A binder for the transcription factor Pcc1 from Synchytrium faces a surface of mixed chemistry. The site is mostly helical, and its leucines, valines and isoleucines lie among polar and charged side chains. The problem is to cover the greasy groups closely without stripping water from polar ones that then find no partner. The binder here is a nanobody. All structures and binding changes come from a model's predictions for each variant, not from measurement.

The target sequence, which may be one domain of the protein: MTSNASLPYKAELHIPFPTSRQAHIARTVLQVDKDPRPSESNKELAVLDGNVLHVIYRANSLKLARAAVNGFMDHVILVIQTLESFDDEAAI

The starting nanobody: QVQLVESGGGLVQAGGSLRLSCAASGFSVENAINAWYRQAPGKEREWVAAILAGWGFTKYADSVKGRFTISRDNAKNTVYLQMNSLKPEDTAVYYCYVLGASRYWGQGTQVTVSA

Folding the sequences together gives this model.
């Protein structure tokens, strides 16, 4: 919908998970988080090589790009903490 | 606005059964991580059971495996915990937990298992 030219500020994240299952669960949960200003930013999520969550944020300002990444990383921390609470000795 | 409404707690004799419900509004349980935690007096909150986003894989703490079943009804947007063969050690406040777009906790429902 929006082009790279209209959203020139890019952030790219690669987040490794212990297992492919955890990476896909994380993608499902994190994908439902809507951009706060959808015409001013967007995110794309994919799982690469089984267990790496690849994230591309694009925004129309540096301030918005930084805020979006910070909020996303807070959400990622919650996902990781939640998954770890289920694991006494084994990964999901 | 997201709300979680827990129900189904109460007093039951050892060996009995209870079914807890966590009815959600404001988001879809199918696309979230749903779990039950419990906290007994003087103890730390501990994880009990989870049903994971998407395909609905389930996992259980060792102390409840084989006795408790977590399930999800996407049409009613509700998560359940079926608790069978209850023991006094299961006495606790049970909290439903949802991690979707944000993290949410229920208010808790008391389960008391008499010897």
């Amino acid at each position: 919908m929006t082009s790279n030219a209209s959203l020139p500020y890019k952030a790219e994240l690669h987040i490794p998970f212990p297992t492919s299952r955890q990476a896909h669960i994380a993608r499902t949960v994190l994908q439902v988080d809507k951009d706060p200003r959808p015409s001013e930013s967007n995110k794309e999520l994919a799982v690469l090589d089984g267990n790496v969550l690849h994230v591309i944020y694009r925004a129309n300002s540096l301030k918005l790009a930084r805020a979006a990444v910070n909020g996303f990383m807070d959400h990622v921390i919650l996902v990781i903490q939640t998954l770890e609470s289920f694991d006494d000795e084994a990964a999901i | 606005q997201v709300q979680l409404v827990e129900s189904g707690g109460g007093l039951v004799q050892a060996g009995g059964s209870l079914r807890l419900s966590c009815a959600a509004s404001g988001f879809s349980v199918e696309n979230a991580i749903n779990a039950w935690y419990r906290q007994a007096p003087g103890k730390e909150r501990e994880w009990v059971a989870a049903i994971l986003a998407g395909w609905g894989f389930t996992k259980y703490a060792d102390s409840v495996k084989g006795r408790f079943t977590i399930s999800r009804d996407n049409a009613k947007n509700t998560v359940y915990l079926q608790m069978n063969s209850l023991k006094p050690e299961d006495t606790a406040v049970y909290y439903c937990y949802v991690l979707g777009a944000s993290r949410y906790w229920g208010q808790g429902t008391q389960v008391t298992v008499s010897a």

Residues are numbered sequentially along each chain, not by an antibody scheme. At the start, the binder's CDR1 and CDR2 loops lie against target residues that include I25 and F86, while CDR3 follows the helix bearing the target's H75, L78, V79 and T82.

The first variant makes the edit V29I in the binder's CDR1, where the valine has no lasting contact with the target. Carrying V29I, the binder is predicted to bind better than the starting design. The isoleucine makes no steady contact either, but the binder's N31 moves from target V32 to T28, and its D62 no longer sits near the like charge of target D88. The extra carbon may adjust how the loop lies, though the contacts do not establish a cause. V29I is carried forward.

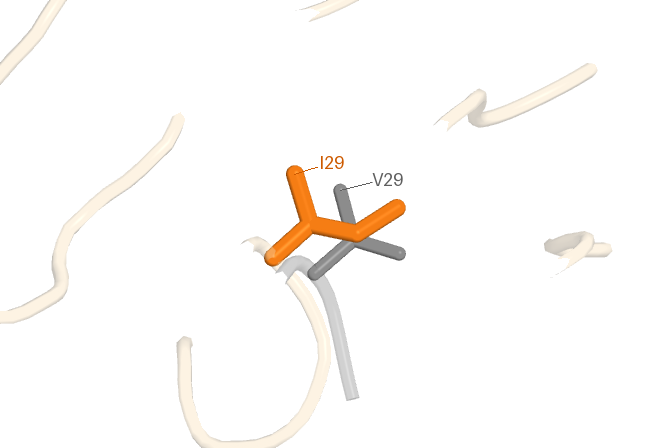
The binder's V29I, with no target residue near enough to draw; close-ups show the old side chain in gray, the new one in orange and target residues in blue. In every panel, a dashed line is a polar contact in that particular model; the text counts only contacts that most of the models share.

L99F changes a CDR3 leucine that rests against the target's L78, V79 and T82. In the prediction, it appears highly detrimental to binding compared with the best design so far. The binder can no longer be placed with confidence, so there are no new contacts to read. Both side chains are hydrophobic, which suggests that a flat ring fits poorly where a branched chain sat. Leucine stays.

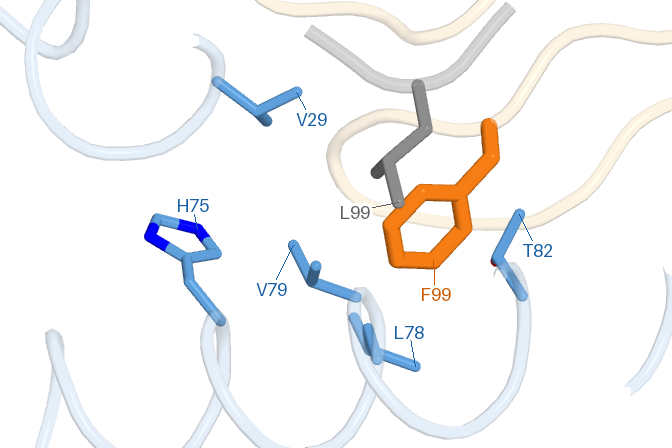
L99F with target residues V29, H75, L78, V79 and T82.

In CDR2, F57L replaces a phenylalanine lying against the target's R21. The modelled interface is likely about as good as that of the best design so far. Leucine keeps the contact with R21, so the arginine's long side chain seems to accept a nonpolar neighbour with or without a ring. The edit is not adopted.

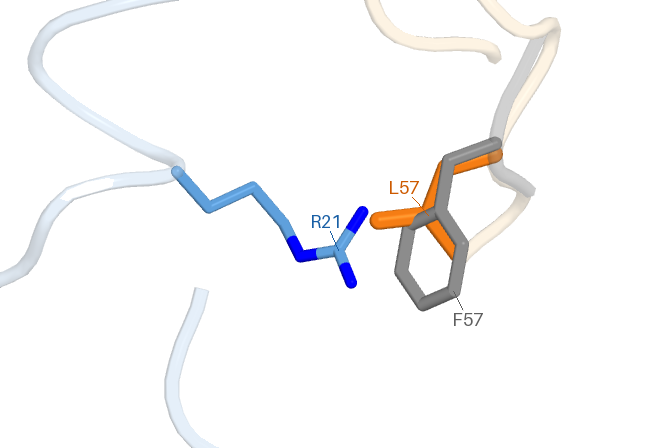
F57L beside target residue R21.

K59W puts tryptophan in place of a CDR2 lysine that only grazes the target's E89. My read of the prediction is probably a large loss in affinity. No reliable binding arrangement emerges. The bulky indole may find no room, or the positive charge may matter near the acidic end of the target, but so faint an original contact cannot settle this. Lysine is retained.

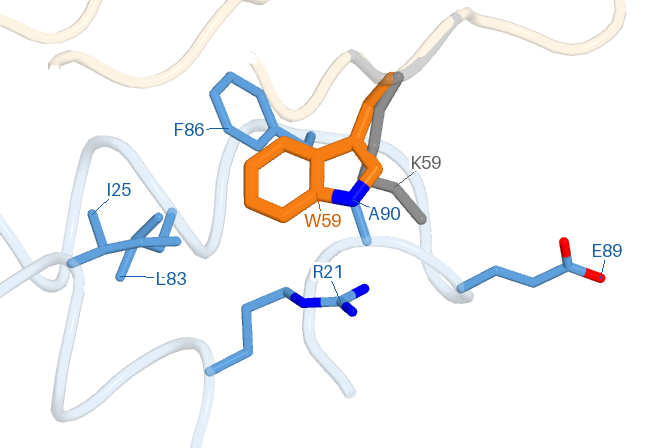
K59W laid onto the earlier design's pose, with target residues including F86, E89 and A90.

Y97R alters a CDR3 tyrosine that both presses against the target's T82 and hydrogen bonds to it. With this edit, predicted binding is severely impaired relative to the best design so far. The binder's position becomes uncertain. Arginine can donate hydrogen bonds, but its flexible, charged chain is probably a poor substitute for a ring that holds a hydroxyl in place. Tyrosine stays.

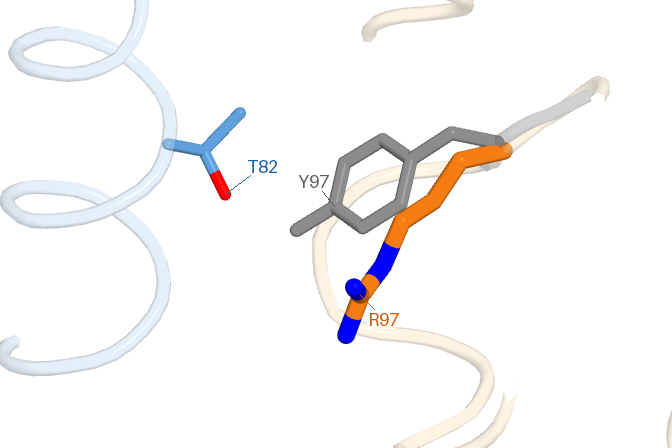
Y97R laid onto the earlier design's pose, beside target residue T82.

W55D exchanges a CDR2 tryptophan, which leans on the target's H24, for aspartate. The edit appears beneficial to predicted binding. The aspartate gives up H24 and forms a salt bridge with the target's R21. Pairing with that charge seems worth more here than a broad aromatic contact, a reminder that a smaller residue can be the better match. W55D joins V29I in the best design so far.

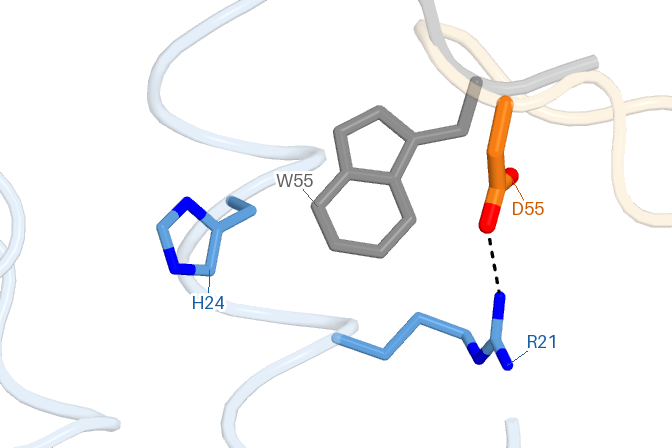
W55D with target residues R21 and H24.

L99K brings lysine to the CDR3 position that touches the target's L78, V79 and T82. The computed interface is likely far worse than that of the best design so far. No dependable pose is found. A plausible reason is that the charged amine must shed water to sit among mostly nonpolar neighbours, with no acidic partner to repay the cost. The edit is dropped.

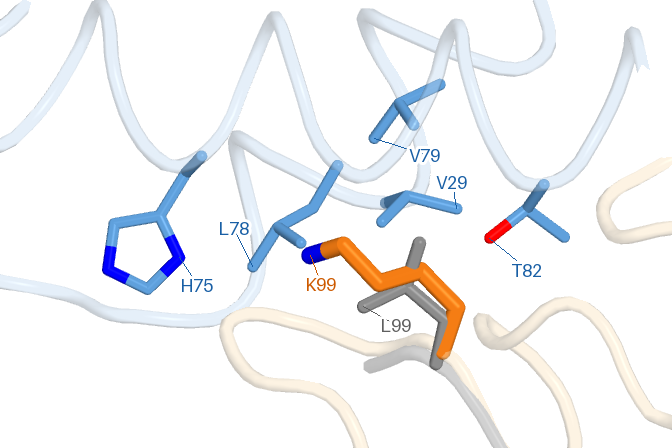
L99K with target residues V29, H75, L78, V79 and T82.

I33H/L99Y changes two binder loops at once. In CDR1, I33 touches the target's I25, V29, T82 and F86, while in CDR3, L99 meets its L78, V79 and T82. I read the prediction as a probable steep fall in affinity. The complex is too uncertain to assign contacts. Both edits put more polar rings against a largely hydrophobic surface, but their effects cannot be separated. Neither is kept.

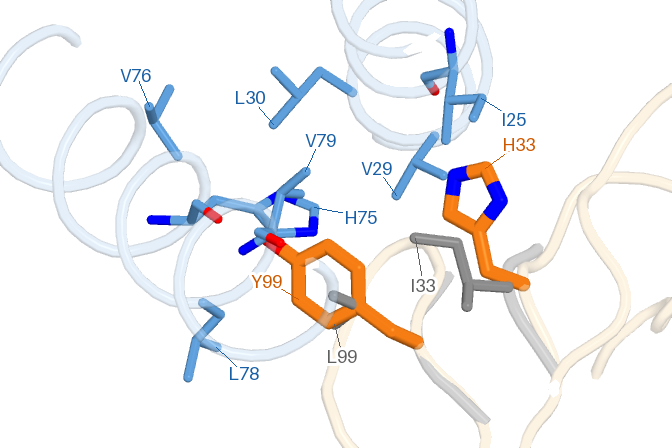
I33H/L99Y laid onto the earlier design's pose, with target residues including I25, V29, L78 and V79.

F57Y adds a hydroxyl to the CDR2 ring beside the target's R21. Carrying F57Y, the binder is expected to bind about as well as the best design so far. Tyrosine lies against R21 just as phenylalanine does, and its hydroxyl gains no hydrogen bond to the target, which may explain why little changes. Phenylalanine remains.

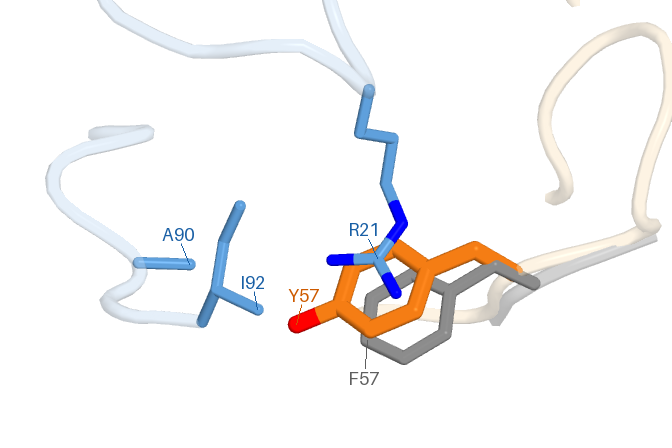
F57Y with target residues R21, A90 and I92.

Y97P substitutes proline for the CDR3 tyrosine bonded to the target's T82. In the model, this appears very damaging to binding. The nanobody has no well-defined placement on the target. Proline lacks both the reach and the hydroxyl of tyrosine, and its constrained backbone may also distort the base of the loop. It is not carried forward.

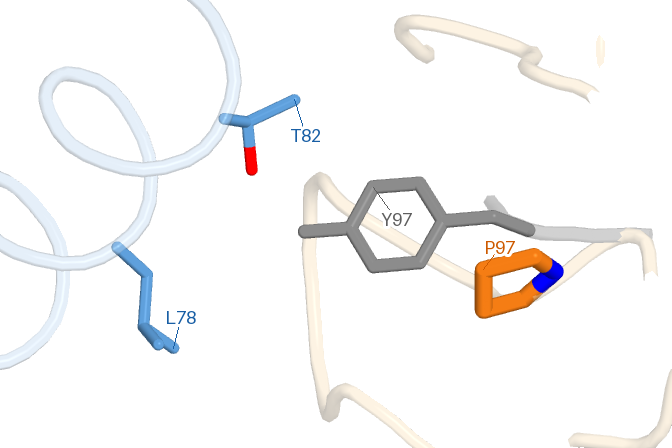
Y97P laid onto the earlier design's pose, with target residues L78 and T82.

G100L gives a side chain to a CDR3 glycine whose backbone hydrogen bonds to the target's H75. The predicted interface is likely worse than that of the best design so far. Leucine reaches target V32, but the bond to H75 disappears and the binder's I33 loses touch with target T82. Glycine's small size or backbone freedom may permit a close approach that is worth more than the added nonpolar contact. Glycine stays.

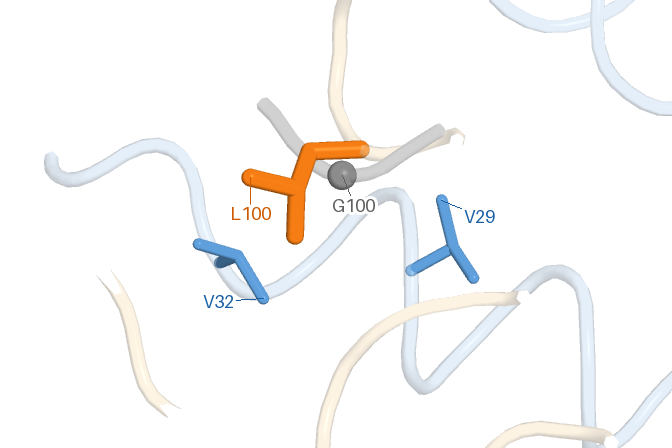
G100L with target residues V29 and V32.

D55N/Y97M edits the CDR2 aspartate paired with target R21 and the CDR3 tyrosine bonded to target T82. My reading is a probable loss in modelled affinity. Asparagine holds no steady contact, methionine only brushes T82, and the binder's I33 also parts from T82. Losing a salt bridge and losing a hydrogen bond could each contribute, in unknown proportions. Both edits are set aside.

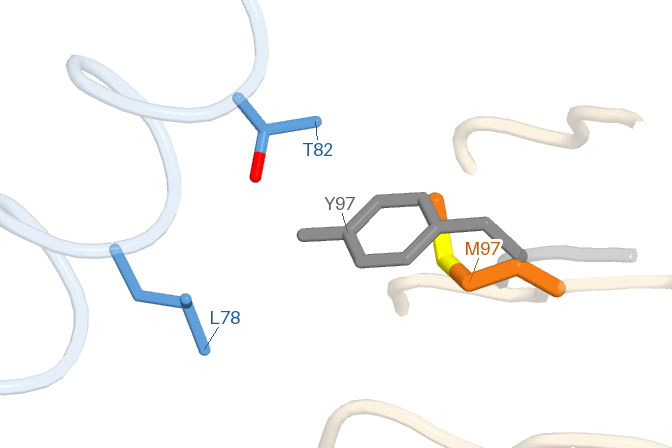
Y97M with target residues L78 and T82.

E30R/F57Y reverses the charge of a CDR1 glutamate that has no stable target contact and adds a hydroxyl to the CDR2 ring beside target R21. With both edits, predicted binding is essentially unchanged from the best design so far. The new arginine finds no steady partner, and tyrosine preserves the R21 contact. Charge at binder position 30 seems to matter little without a target residue to engage. Neither edit is adopted.

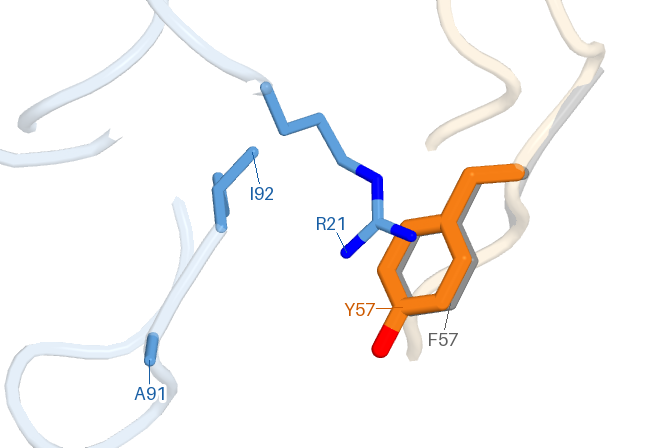
F57Y with target residues R21, A91 and I92.

L99W places tryptophan where the CDR3 leucine meets the target's L78, V79 and T82. It appears strongly detrimental to computed binding. No trustworthy pose results. Together with the phenylalanine and lysine variants, this suggests that the position needs leucine's size and shape as well as its nonpolar character. Leucine is retained.

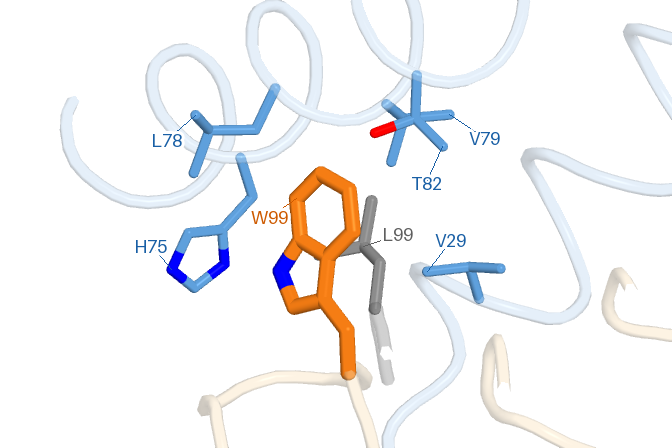
L99W with target residues V29, H75, L78, V79 and T82.

Y97K swaps lysine for the CDR3 tyrosine that covers and hydrogen bonds to target T82. The modelled interface is likely much poorer than that of the best design so far. As with arginine, the binder cannot be confidently positioned. A flexible cation apparently cannot reproduce the tyrosine's combination of packing and directed hydrogen bonding. The edit is discarded.

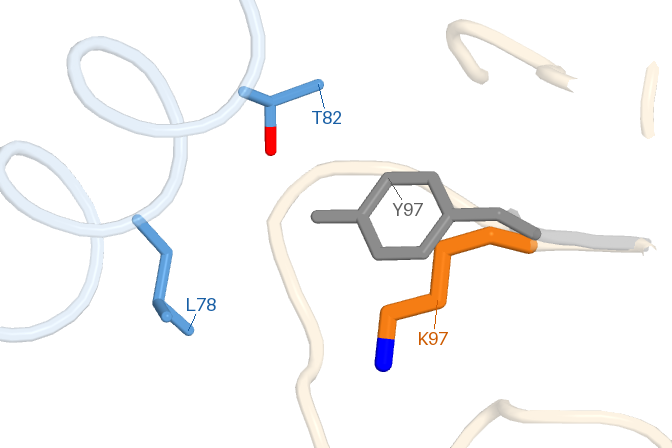
Y97K laid onto the earlier design's pose, with target residues L78 and T82.

R103K changes a CDR3 arginine that lies along the target's L78. I take the prediction to mean a probable loss in affinity. Lysine still touches L78, while the binder's framework residue D62 now sits near the like charge of target E89. That repulsion, or the loss of arginine's broad, flat tip, may contribute, but the contact at the edited position does not explain the result. Arginine stays.

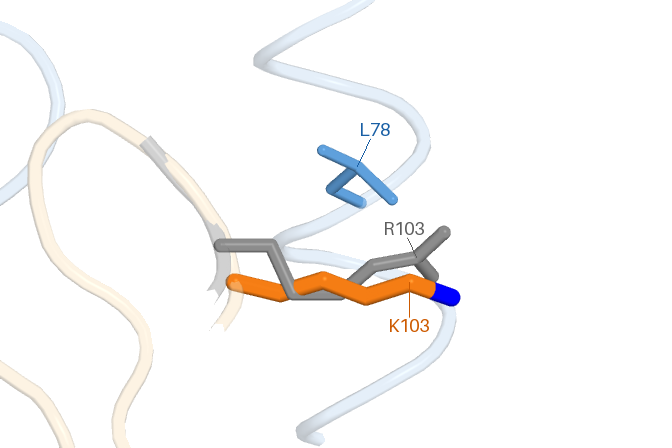
R103K beside target residue L78.

F57L/A101P alters the CDR2 phenylalanine against target R21 and a CDR3 alanine touching target D33. Carrying this pair, the binder is improved in predicted binding over the best design so far. Leucine maintains the R21 contact, and proline nestles against the target's V29, L30, V32, D33 and H75, although the binder's A35 loses contact with target F86. The proline ring may fill a mostly nonpolar recess while stiffening the loop. Since F57L alone makes little difference in an earlier design, A101P is the likelier source of the gain, though it is not tested alone. Both edits are carried forward.

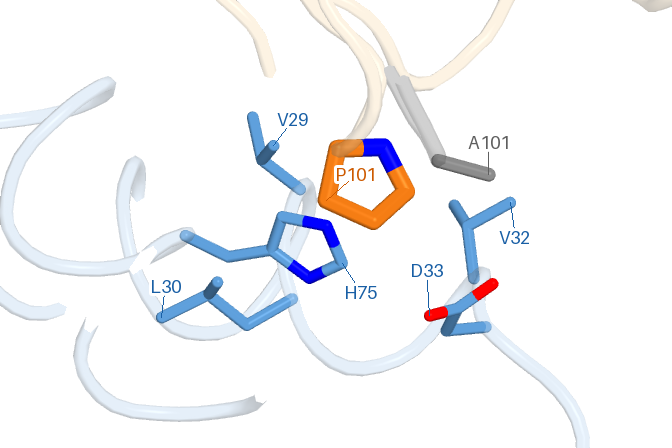
A101P with target residues V29, L30, V32, D33 and H75.

A35W/Y97T enlarges a CDR1 alanine, now without a steady target contact, and shortens the CDR3 tyrosine bonded to target T82. The pair appears highly detrimental to modelled binding. Tryptophan reaches T82, but threonine makes no lasting contact. In the binder's framework, Y37 loses its hydrogen bond and packing with target S85, and W47 parts from target D87. Supplying a ring from another position seems not to restore the original fit, though neither edit can be blamed alone. Both are dropped.

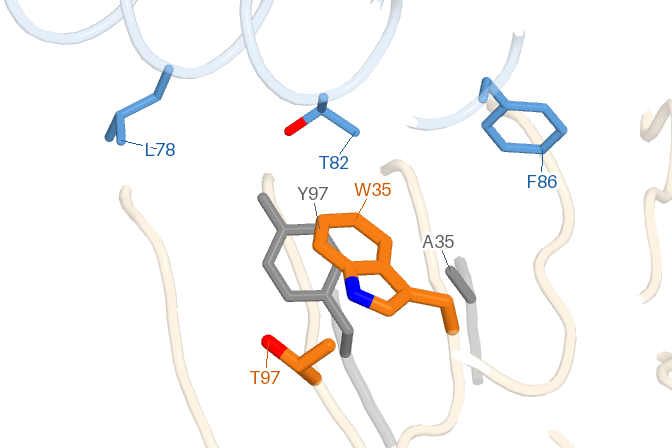
A35W/Y97T with target residues L78, T82 and F86.

Y97H puts a smaller polar ring in place of the CDR3 tyrosine at target T82. The computed interface is likely far worse than that of the best design so far. Histidine makes no steady contact, and the binder shifts. Its K59 now touches target S85 and F86 and hydrogen bonds to the S85 backbone, while its I33 leaves target I25 and its Y37 leaves S85. Tyrosine's reach to T82 may therefore help to orient the whole nanobody. Tyrosine stays.

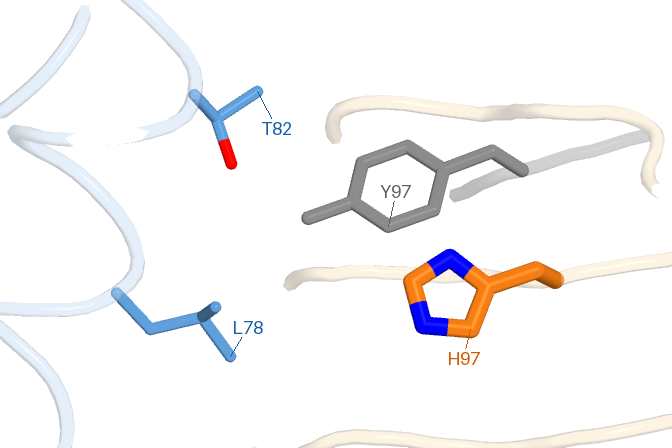
Y97H with target residues L78 and T82.

The best design overall carries V29I/W55D/F57L/A101P. It is predicted to bind far better than the starting nanobody, and its interface is modelled with confidence.

Its sequence: QVQLVESGGGLVQAGGSLRLSCAASGFSIENAINAWYRQAPGKEREWVAAILAGDGLTKYADSVKGRFTISRDNAKNTVYLQMNSLKPEDTAVYYCYVLGPSRYWGQGTQVTVSA

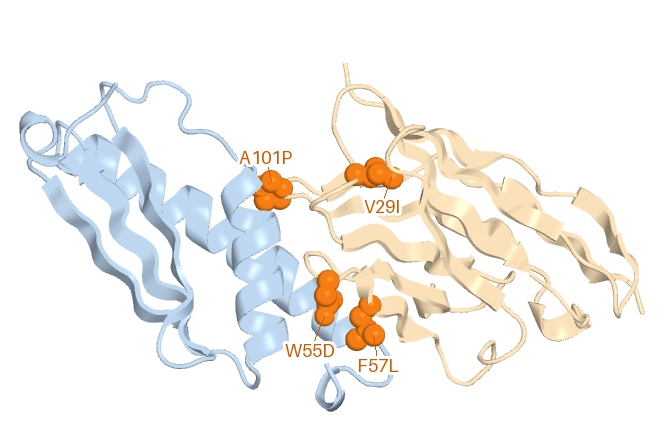
The whole final complex, with the target in pale blue, the binder in pale orange and side chains that differ from the start as orange spheres.

Against this target, the predictions favor a closely fitted CDR3. That means tyrosine at 97 to pack and hydrogen bond with target T82, leucine at 99 against target L78 and V79, glycine at 100, and arginine over lysine at 103. Proline at 101, introduced together with leucine at 57, extends the contact across the target's V29, L30, V32, D33 and H75.

In CDR2, they favor aspartate at 55 to pair with target R21, while position 57 accepts leucine, phenylalanine or tyrosine. In CDR1, isoleucine is preferred to valine at 29, apparently for indirect reasons. The binder's nonpolar I33, W47, A50 and L52 together cover the patch around target I25 and F86, and its Y37 hydrogen bonds to target S85, although none of these is varied alone.

The predictions argue against aromatic rings or lysine at binder position 99, any of the tested replacements for Y97, tryptophan at 59 and leucine at 100. On this surface, they favor added contact that leaves the hydrogen bonds to the target's T82 and S85, and the packing around them, in place.